# Designing a minibinder for a TrmB-family regulator

The target is a sugar-specific transcriptional regulator of the TrmB family from Bdellovibrionota, or possibly one domain of it.

Target sequence: MDNNRPSWTFFSNHGHIYFLLAANEDITAREIAMRVGITERAVLGIIQDLNEAGYIIKKKVGRANRYSIISDKTLRHPLESNVLLKDLVDLISKGKEN

Starting binder sequence: SPSVEELRDIEKEDPAEAARLAREALRENGIDSEALRELGRRLIRRGVSPEATAMAFILALSILEMLNQ

Backbone model:
Amino acid sequence: MDNNRPSWTFFSNHGHIYFLLAANEDITAREIAMRVGITERAVLGIIQDLNEAGYIIKKKVGRANRYSIISDKTLRHPLESNVLLKDLVDLISKGKEN
Amino acid sequence: SPSVEELRDIEKEDPAEAARLAREALRENGIDSEALRELGRRLIRRGVSPEATAMAFILALSILEMLNQ
């Protein structure tokens, strides 16, 4: 379920898309749309929300867009805590191998 | 295992139990037990509340399940 701006949280498609980008920075908006089950236009809107909030950086590499996550930020409202996105990224990516 | 929605409901009444169940579900989904304990210790060291700790593990589970589909 998508949340409207500015009340979105990482439990929504915003969080799911953030972590898809963390797992594969070369993933396309079309592939994200298929995995999440929303339109490509909705994916691009969410990517813009994440970029405007400072959670990702958009780059061009040749003809392709590439998105790099920014993980040294805390979780978004309502979690007003010292839990960093990096803690979750590391748990999911590195914990599986050990 | 409880669903993410059920865990969020449990968290409202008993964050410690929700965190325990979320960690168990994460382990069942292939996350190493020591990685789970290390994150728990790190959050305690930072003074993170039991409520925020539970939400962090529940969010991790939500994301992991989505990535594994």

All structures and outcomes described here are predictions from a structural model and have not been verified by measurement.

## The interface rim and helix 2

With the starting binder as the template, what happens with histidine in place of Arg46, on its helix 3?

Result: The change is predicted to weaken binding. Arginine forms a salt bridge with target Asp87, hydrogen-bonds with Asn82 and lies against Leu84, whereas histidine only grazes Asn82. Shorter and usually uncharged, it probably cannot replace these polar links. The template keeps Arg46.

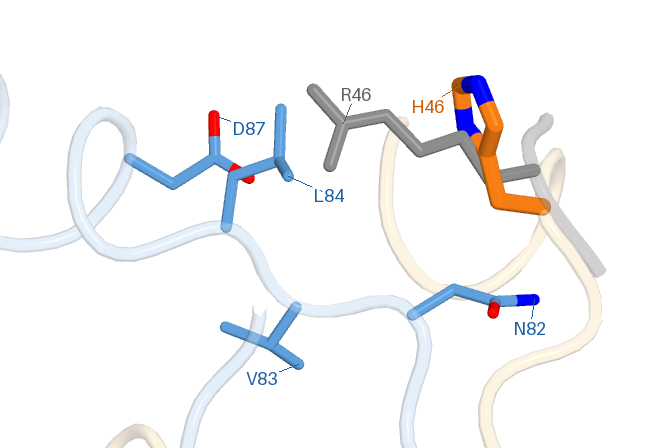
Histidine in place of binder Arg46, near target Asn82, Val83, Leu84 and Asp87, with the old side chain gray, the new one orange and the target blue. Each close-up shows one of several predicted models, with close polar atoms joined by dashes; the text follows the consensus of the predictions, so the two can differ.

What does glutamate in place of Arg8 do on the binder's helix 1?

Result: Predicted affinity is about the same, and the template stays. Arginine rests against target Phe11, while glutamate finds no lasting partner, and binder Ile58 also loses touch with that ring. Neither these contacts nor the positive charge appears essential.

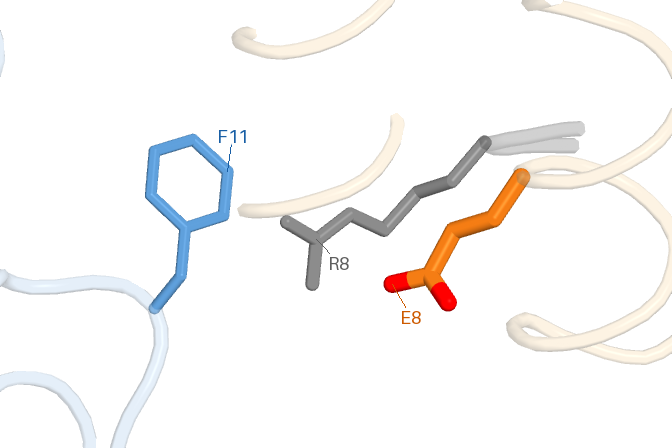
Glutamate in place of binder Arg8, with target Phe11.

How does the binder fare with glycine in place of Ala25, in helix 2?

Result: The modelled interaction gets stronger, and this variant becomes the template. Neither residue has a steady contact with the target, and the only other difference is that binder Met55 leaves target Leu79. The contacts do not explain the gain.

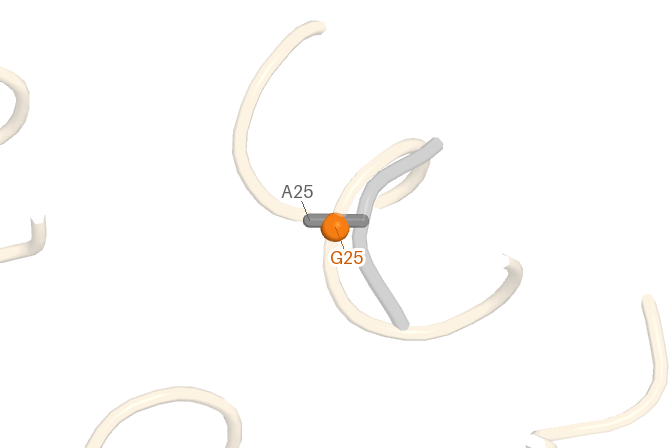
Glycine in place of binder Ala25, with no target residue close enough to be drawn.

## Around target Phe11 and Leu91

On the binder's helix 4, what is the effect of tyrosine in place of Leu59?

Result: The predicted effect is negative, so Leu59 stays. Leucine sits among target Phe10, Phe11, Leu75 and Leu88. Tyrosine keeps these neighbours, reaches Phe19 and hydrogen-bonds to the backbone of Phe10. The likely cost is fitting a larger ring and a polar hydroxyl into an oily site that leucine already suits.

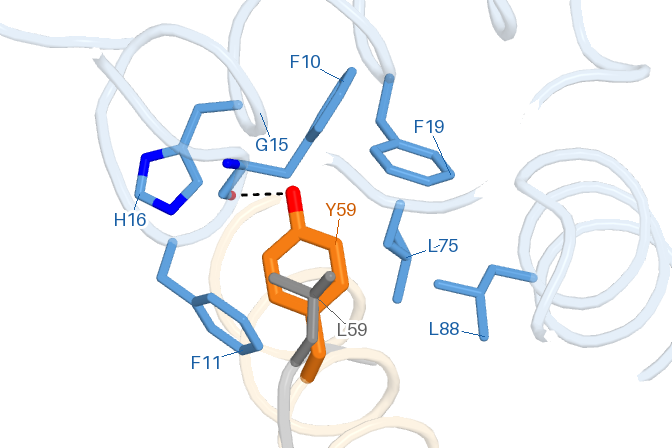
Tyrosine in place of binder Leu59, among target Phe10, Phe11, Phe19, Leu75 and Leu88.

What about isoleucine in place of Leu39, on the binder's helix 3?

Result: Predicted affinity decreases sharply, and the template is unchanged. Leucine touches target Asp87 and Leu91, but isoleucine retains only Leu91. Binder Asp32 also loses its backbone hydrogen bond with target Gly95, although binder Arg42 gains a salt bridge with target Asp90. Isoleucine branches right next to the backbone, which may disturb how this helix sits against the target.

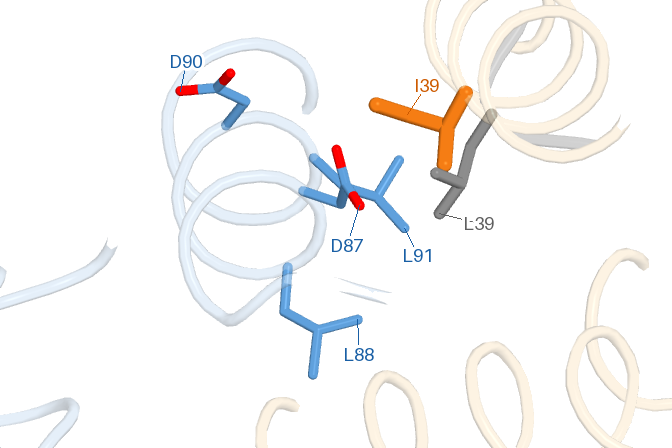
Isoleucine in place of binder Leu39, beside target Asp87, Leu88, Asp90 and Leu91.

Back on helix 1, how does tyrosine in place of Arg8 compare?

Result: This change is expected to reduce affinity and is not kept. Tyrosine lies against target Phe11 as arginine does. Binder Ile58 loses its contact with that ring, and binder Ser62 gains a hydrogen bond to target His16. Since glutamate loses the same Ile58 contact at no evident cost, the contacts leave this decline unexplained.

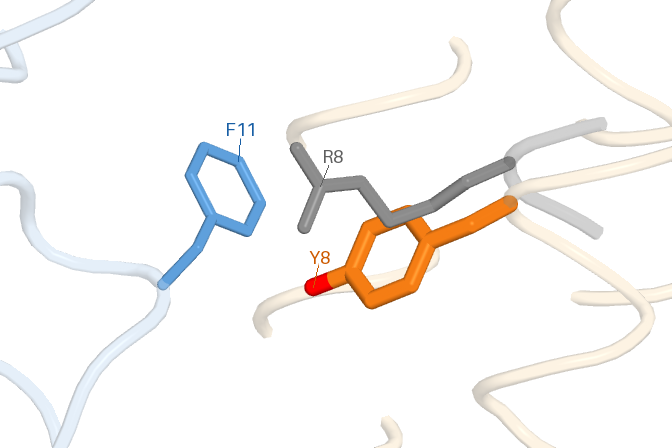
Tyrosine in place of binder Arg8, with target Phe11.

## Helices 3 and 4 and the loop between them

What follows from phenylalanine in place of Leu43, on the binder's helix 3?

Result: Predicted affinity increases, and Phe43 joins Gly25 in the template. Both side chains rest on target Val83, and no new partner appears. The broader ring may cover this hydrophobic spot more fully, though the contacts alone do not show why it does better.

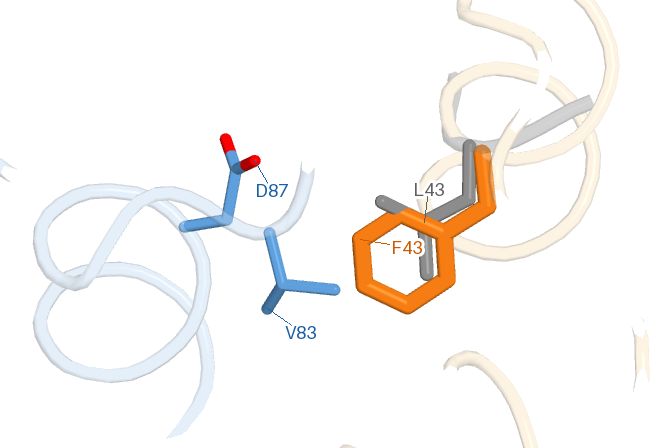
Phenylalanine in place of binder Leu43, near target Val83 and Asp87.

Near the end of the binder's helix 4, what does phenylalanine in place of Met66 do?

Result: It is predicted to strengthen binding and is carried into the template. Methionine touches target His16 and Leu20, and phenylalanine extends that reach to Arg35 and Val36. Elsewhere, binder Phe43 now meets target Asp87, and binder Ile63 meets target Gly15. A broad, rigid ring plausibly buries more of this patch than a slender, flexible chain does.

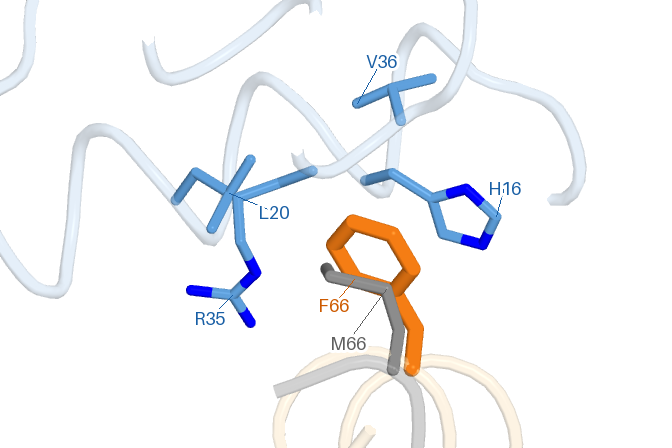
Phenylalanine in place of binder Met66, with target His16, Leu20, Arg35 and Val36.

How does the loop after helix 3 respond to aspartate in place of Val48?

Result: The modelled interaction gets much weaker, so the template retains Val48. Valine nestles against target Asn82 and Val83, while aspartate holds neither, and the binder shifts on the target. Binder Phe43 leaves target Val83, and binder Arg46 loses its hydrogen bonds with target Asn82. A charge that prefers water probably unsettles this whole corner by displacing a small nonpolar anchor.

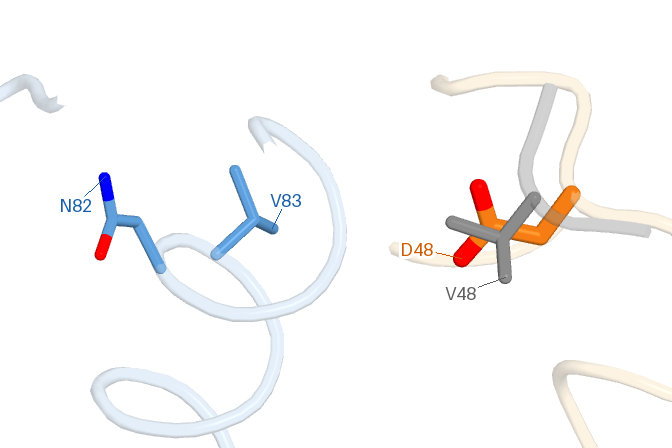
Aspartate in place of binder Val48, near target Asn82 and Val83.

## Along the target's last helix and back to Phe11

In the loop before the binder's helix 3, what happens with proline in place of Asp32?

Result: The predicted effect is roughly neutral, and the template stands. Aspartate makes a backbone hydrogen bond with target Gly95 but lies near the like-charged Glu97. Proline has neither a charge nor a backbone NH, and the bond disappears. Instead, it and binder Ala35 lean on target Lys94, so the gains and losses may cancel.

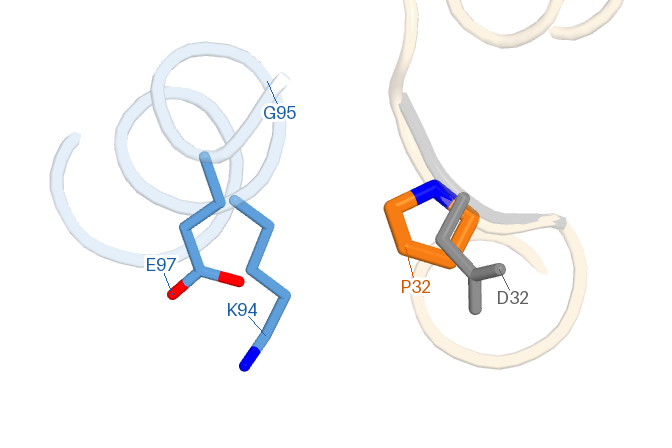
Proline in place of binder Asp32, near target Lys94, Gly95 and Glu97.

What comes of methionine in place of Leu39?

Result: Predicted affinity is essentially unchanged, and Leu39 remains. Methionine keeps target Leu91 and gives up Asp87, while binder Ala35 picks up target Gly95. Isoleucine gives up Asp87 too, so that loss alone cannot account for its large penalty. The difference may be shape, as leucine and methionine are both unbranched next to the backbone.

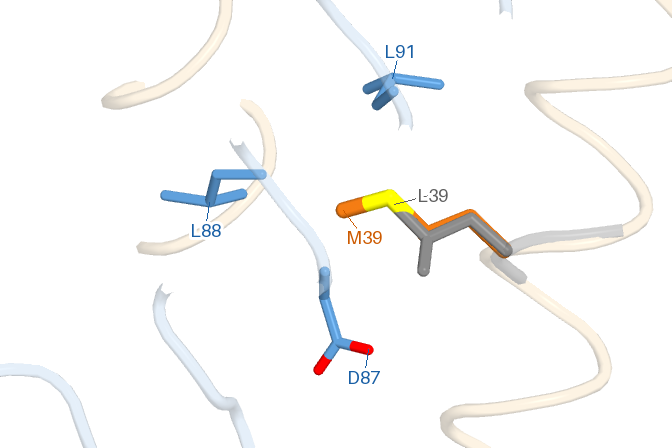
Methionine in place of binder Leu39, beside target Asp87, Leu88 and Leu91.

And methionine in place of Ile58, on the binder's helix 4?

Result: The modelled interaction is about as strong as before, and the template is left alone. Isoleucine sits against target Phe11, which methionine only brushes, while binder Met55 gains a contact with target His77. Close packing from position 58 seems dispensable.

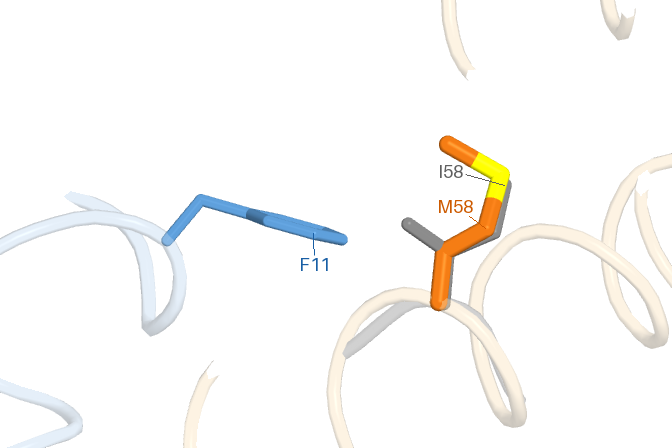
Methionine in place of binder Ile58, with target Phe11.

## The far end of helix 4 and the rim

What is the effect of asparagine in place of the binder's Phe66?

Result: The change is expected to reduce affinity greatly, and Phe66 stays. Of the ring's partners, target His16, Leu20, Arg35 and Val36, asparagine reaches only His16. Binder Phe43, Leu59 and Ile63 also lose touch with target Asp87, Leu88 and Gly15, respectively. A short polar side chain probably leaves the patch uncovered and loosens the packing elsewhere.

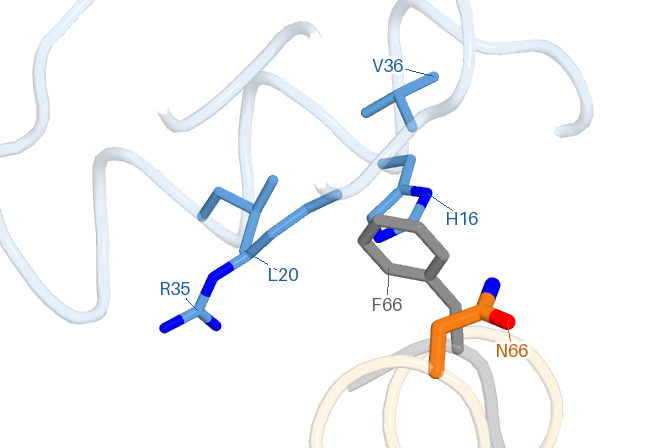
Asparagine in place of binder Phe66, with target His16, Leu20, Arg35 and Val36.

One helical turn earlier, what does tyrosine in place of Ile63 do?

Result: The predicted effect is strongly negative, so the template keeps Ile63. Isoleucine fits among target Gly15, His16, Phe19 and Ile92. Tyrosine loses Ile92 and reaches to Phe10, hydrogen-bonding with its backbone. As at position 59, a new hydrogen bond apparently cannot pay for a bulky, partly polar ring in a site suited to an aliphatic side chain.

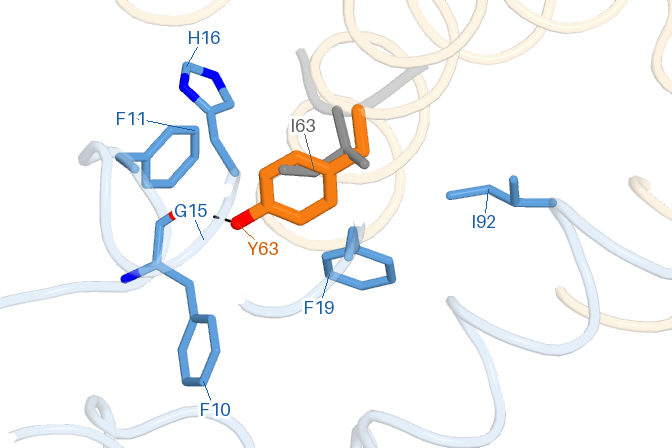
Tyrosine in place of binder Ile63, among target Phe10, Gly15, His16, Phe19 and Ile92.

On helix 1, how does the binder fare with valine in place of Arg8?

Result: Predicted affinity decreases steeply, and Arg8 is retained. Valine loses the contact with target Phe11, but so does the harmless glutamate, while tyrosine keeps it and still does worse than arginine. The cause may therefore lie within the binder: arginine and glutamate suit an exposed helix, tyrosine less so, and valine poorly.

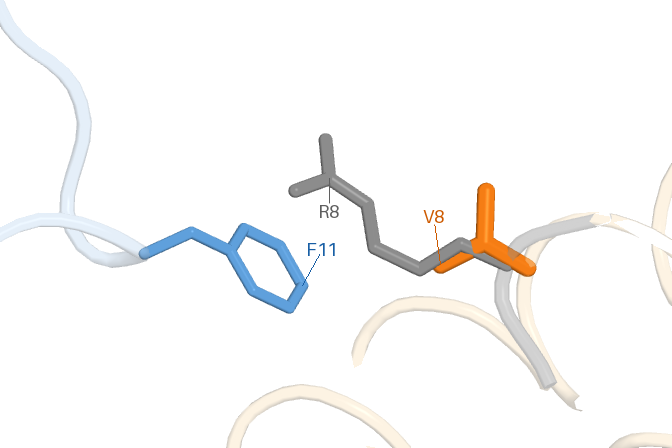
Valine in place of binder Arg8, with target Phe11.

What happens with threonine in place of the binder's Phe66?

Result: It is predicted to weaken binding severely and is not adopted. Threonine touches and hydrogen-bonds to target His16 but cannot reach Leu20, Arg35 or Val36. Binder Ile63 also loses target Gly15 and His16. Together with methionine and asparagine, this suggests that nonpolar coverage matters more here than a polar bond.

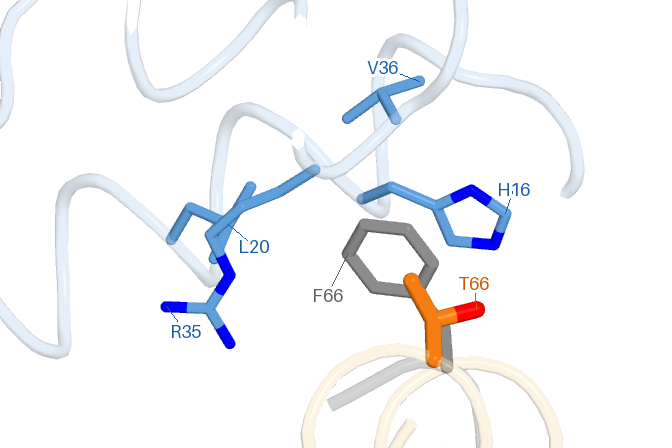
Threonine in place of binder Phe66, with target His16, Leu20, Arg35 and Val36.

In the loop before helix 3, what does asparagine in place of Asp32 do?

Result: Predicted affinity holds about level, and the template keeps Asp32. Asparagine preserves the backbone hydrogen bond with target Gly95, adds a side-chain bond to the same residue and touches Glu97 without a like charge. These apparent advantages bring no clear benefit, perhaps because water screens charges and competes for hydrogen bonds at this edge.

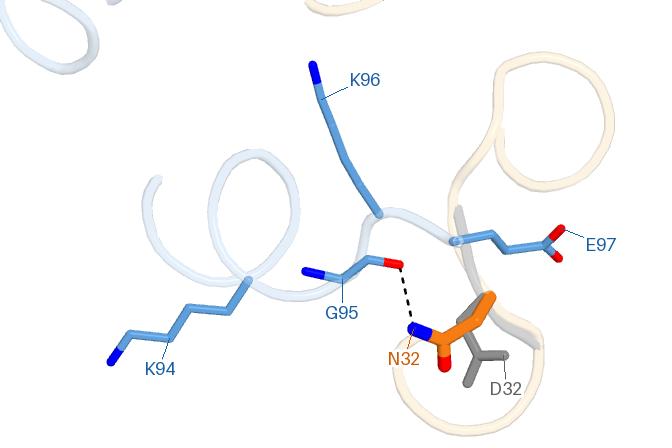
Asparagine in place of binder Asp32, near target Lys94, Gly95, Lys96 and Glu97.

## The complex as a whole

The best design carries glycine in place of Ala25, phenylalanine in place of Leu43 and phenylalanine in place of Met66. It is predicted to bind far more strongly than the starting binder, and its interface is modelled with confidence.

Final binder sequence: SPSVEELRDIEKEDPAEAARLAREGLRENGIDSEALRELGRRFIRRGVSPEATAMAFILALSILEFLNQ

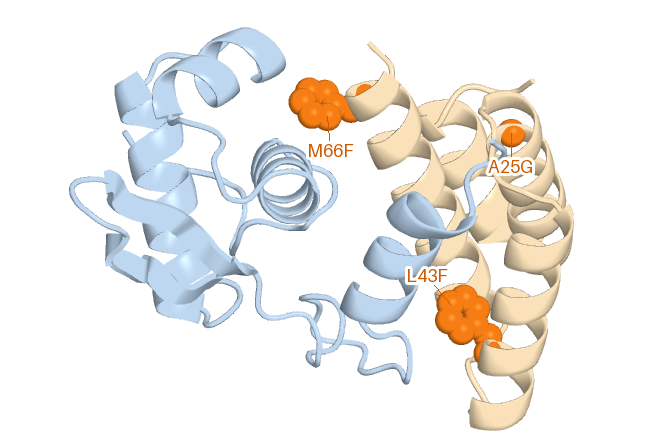
The whole final complex, with the target pale blue, the binder pale orange and the side chains that differ from the start as orange spheres.

What does this target want from a binder? The predictions favor a largely hydrophobic face on helices 3 and 4. On helix 4, that means leucine at 59 against target Phe10, Phe11, Leu75 and Leu88, isoleucine at 63 against target Phe19 and Ile92, and a broad nonpolar ring at 66 spanning target His16, Leu20, Arg35 and Val36.

Along helix 3 and the following loop, they favor leucine or methionine at 39 against target Leu91, with phenylalanine at 43 and a small nonpolar residue at 48 around target Val83. Beside these, arginine at 46 supplies polar links to target Asn82 and Asp87. Glycine at 25 is favored for reasons the contacts do not reveal, and positions 32 and 58 tolerate the changes tried.

The predictions argue against tyrosine at 59 or 63, short polar residues at 66, aspartate at 48, histidine at 46, isoleucine at 39, and valine or tyrosine at 8. Across this surface, they favor a well-fitted nonpolar side chain over one that adds a hydrogen bond at the expense of fit.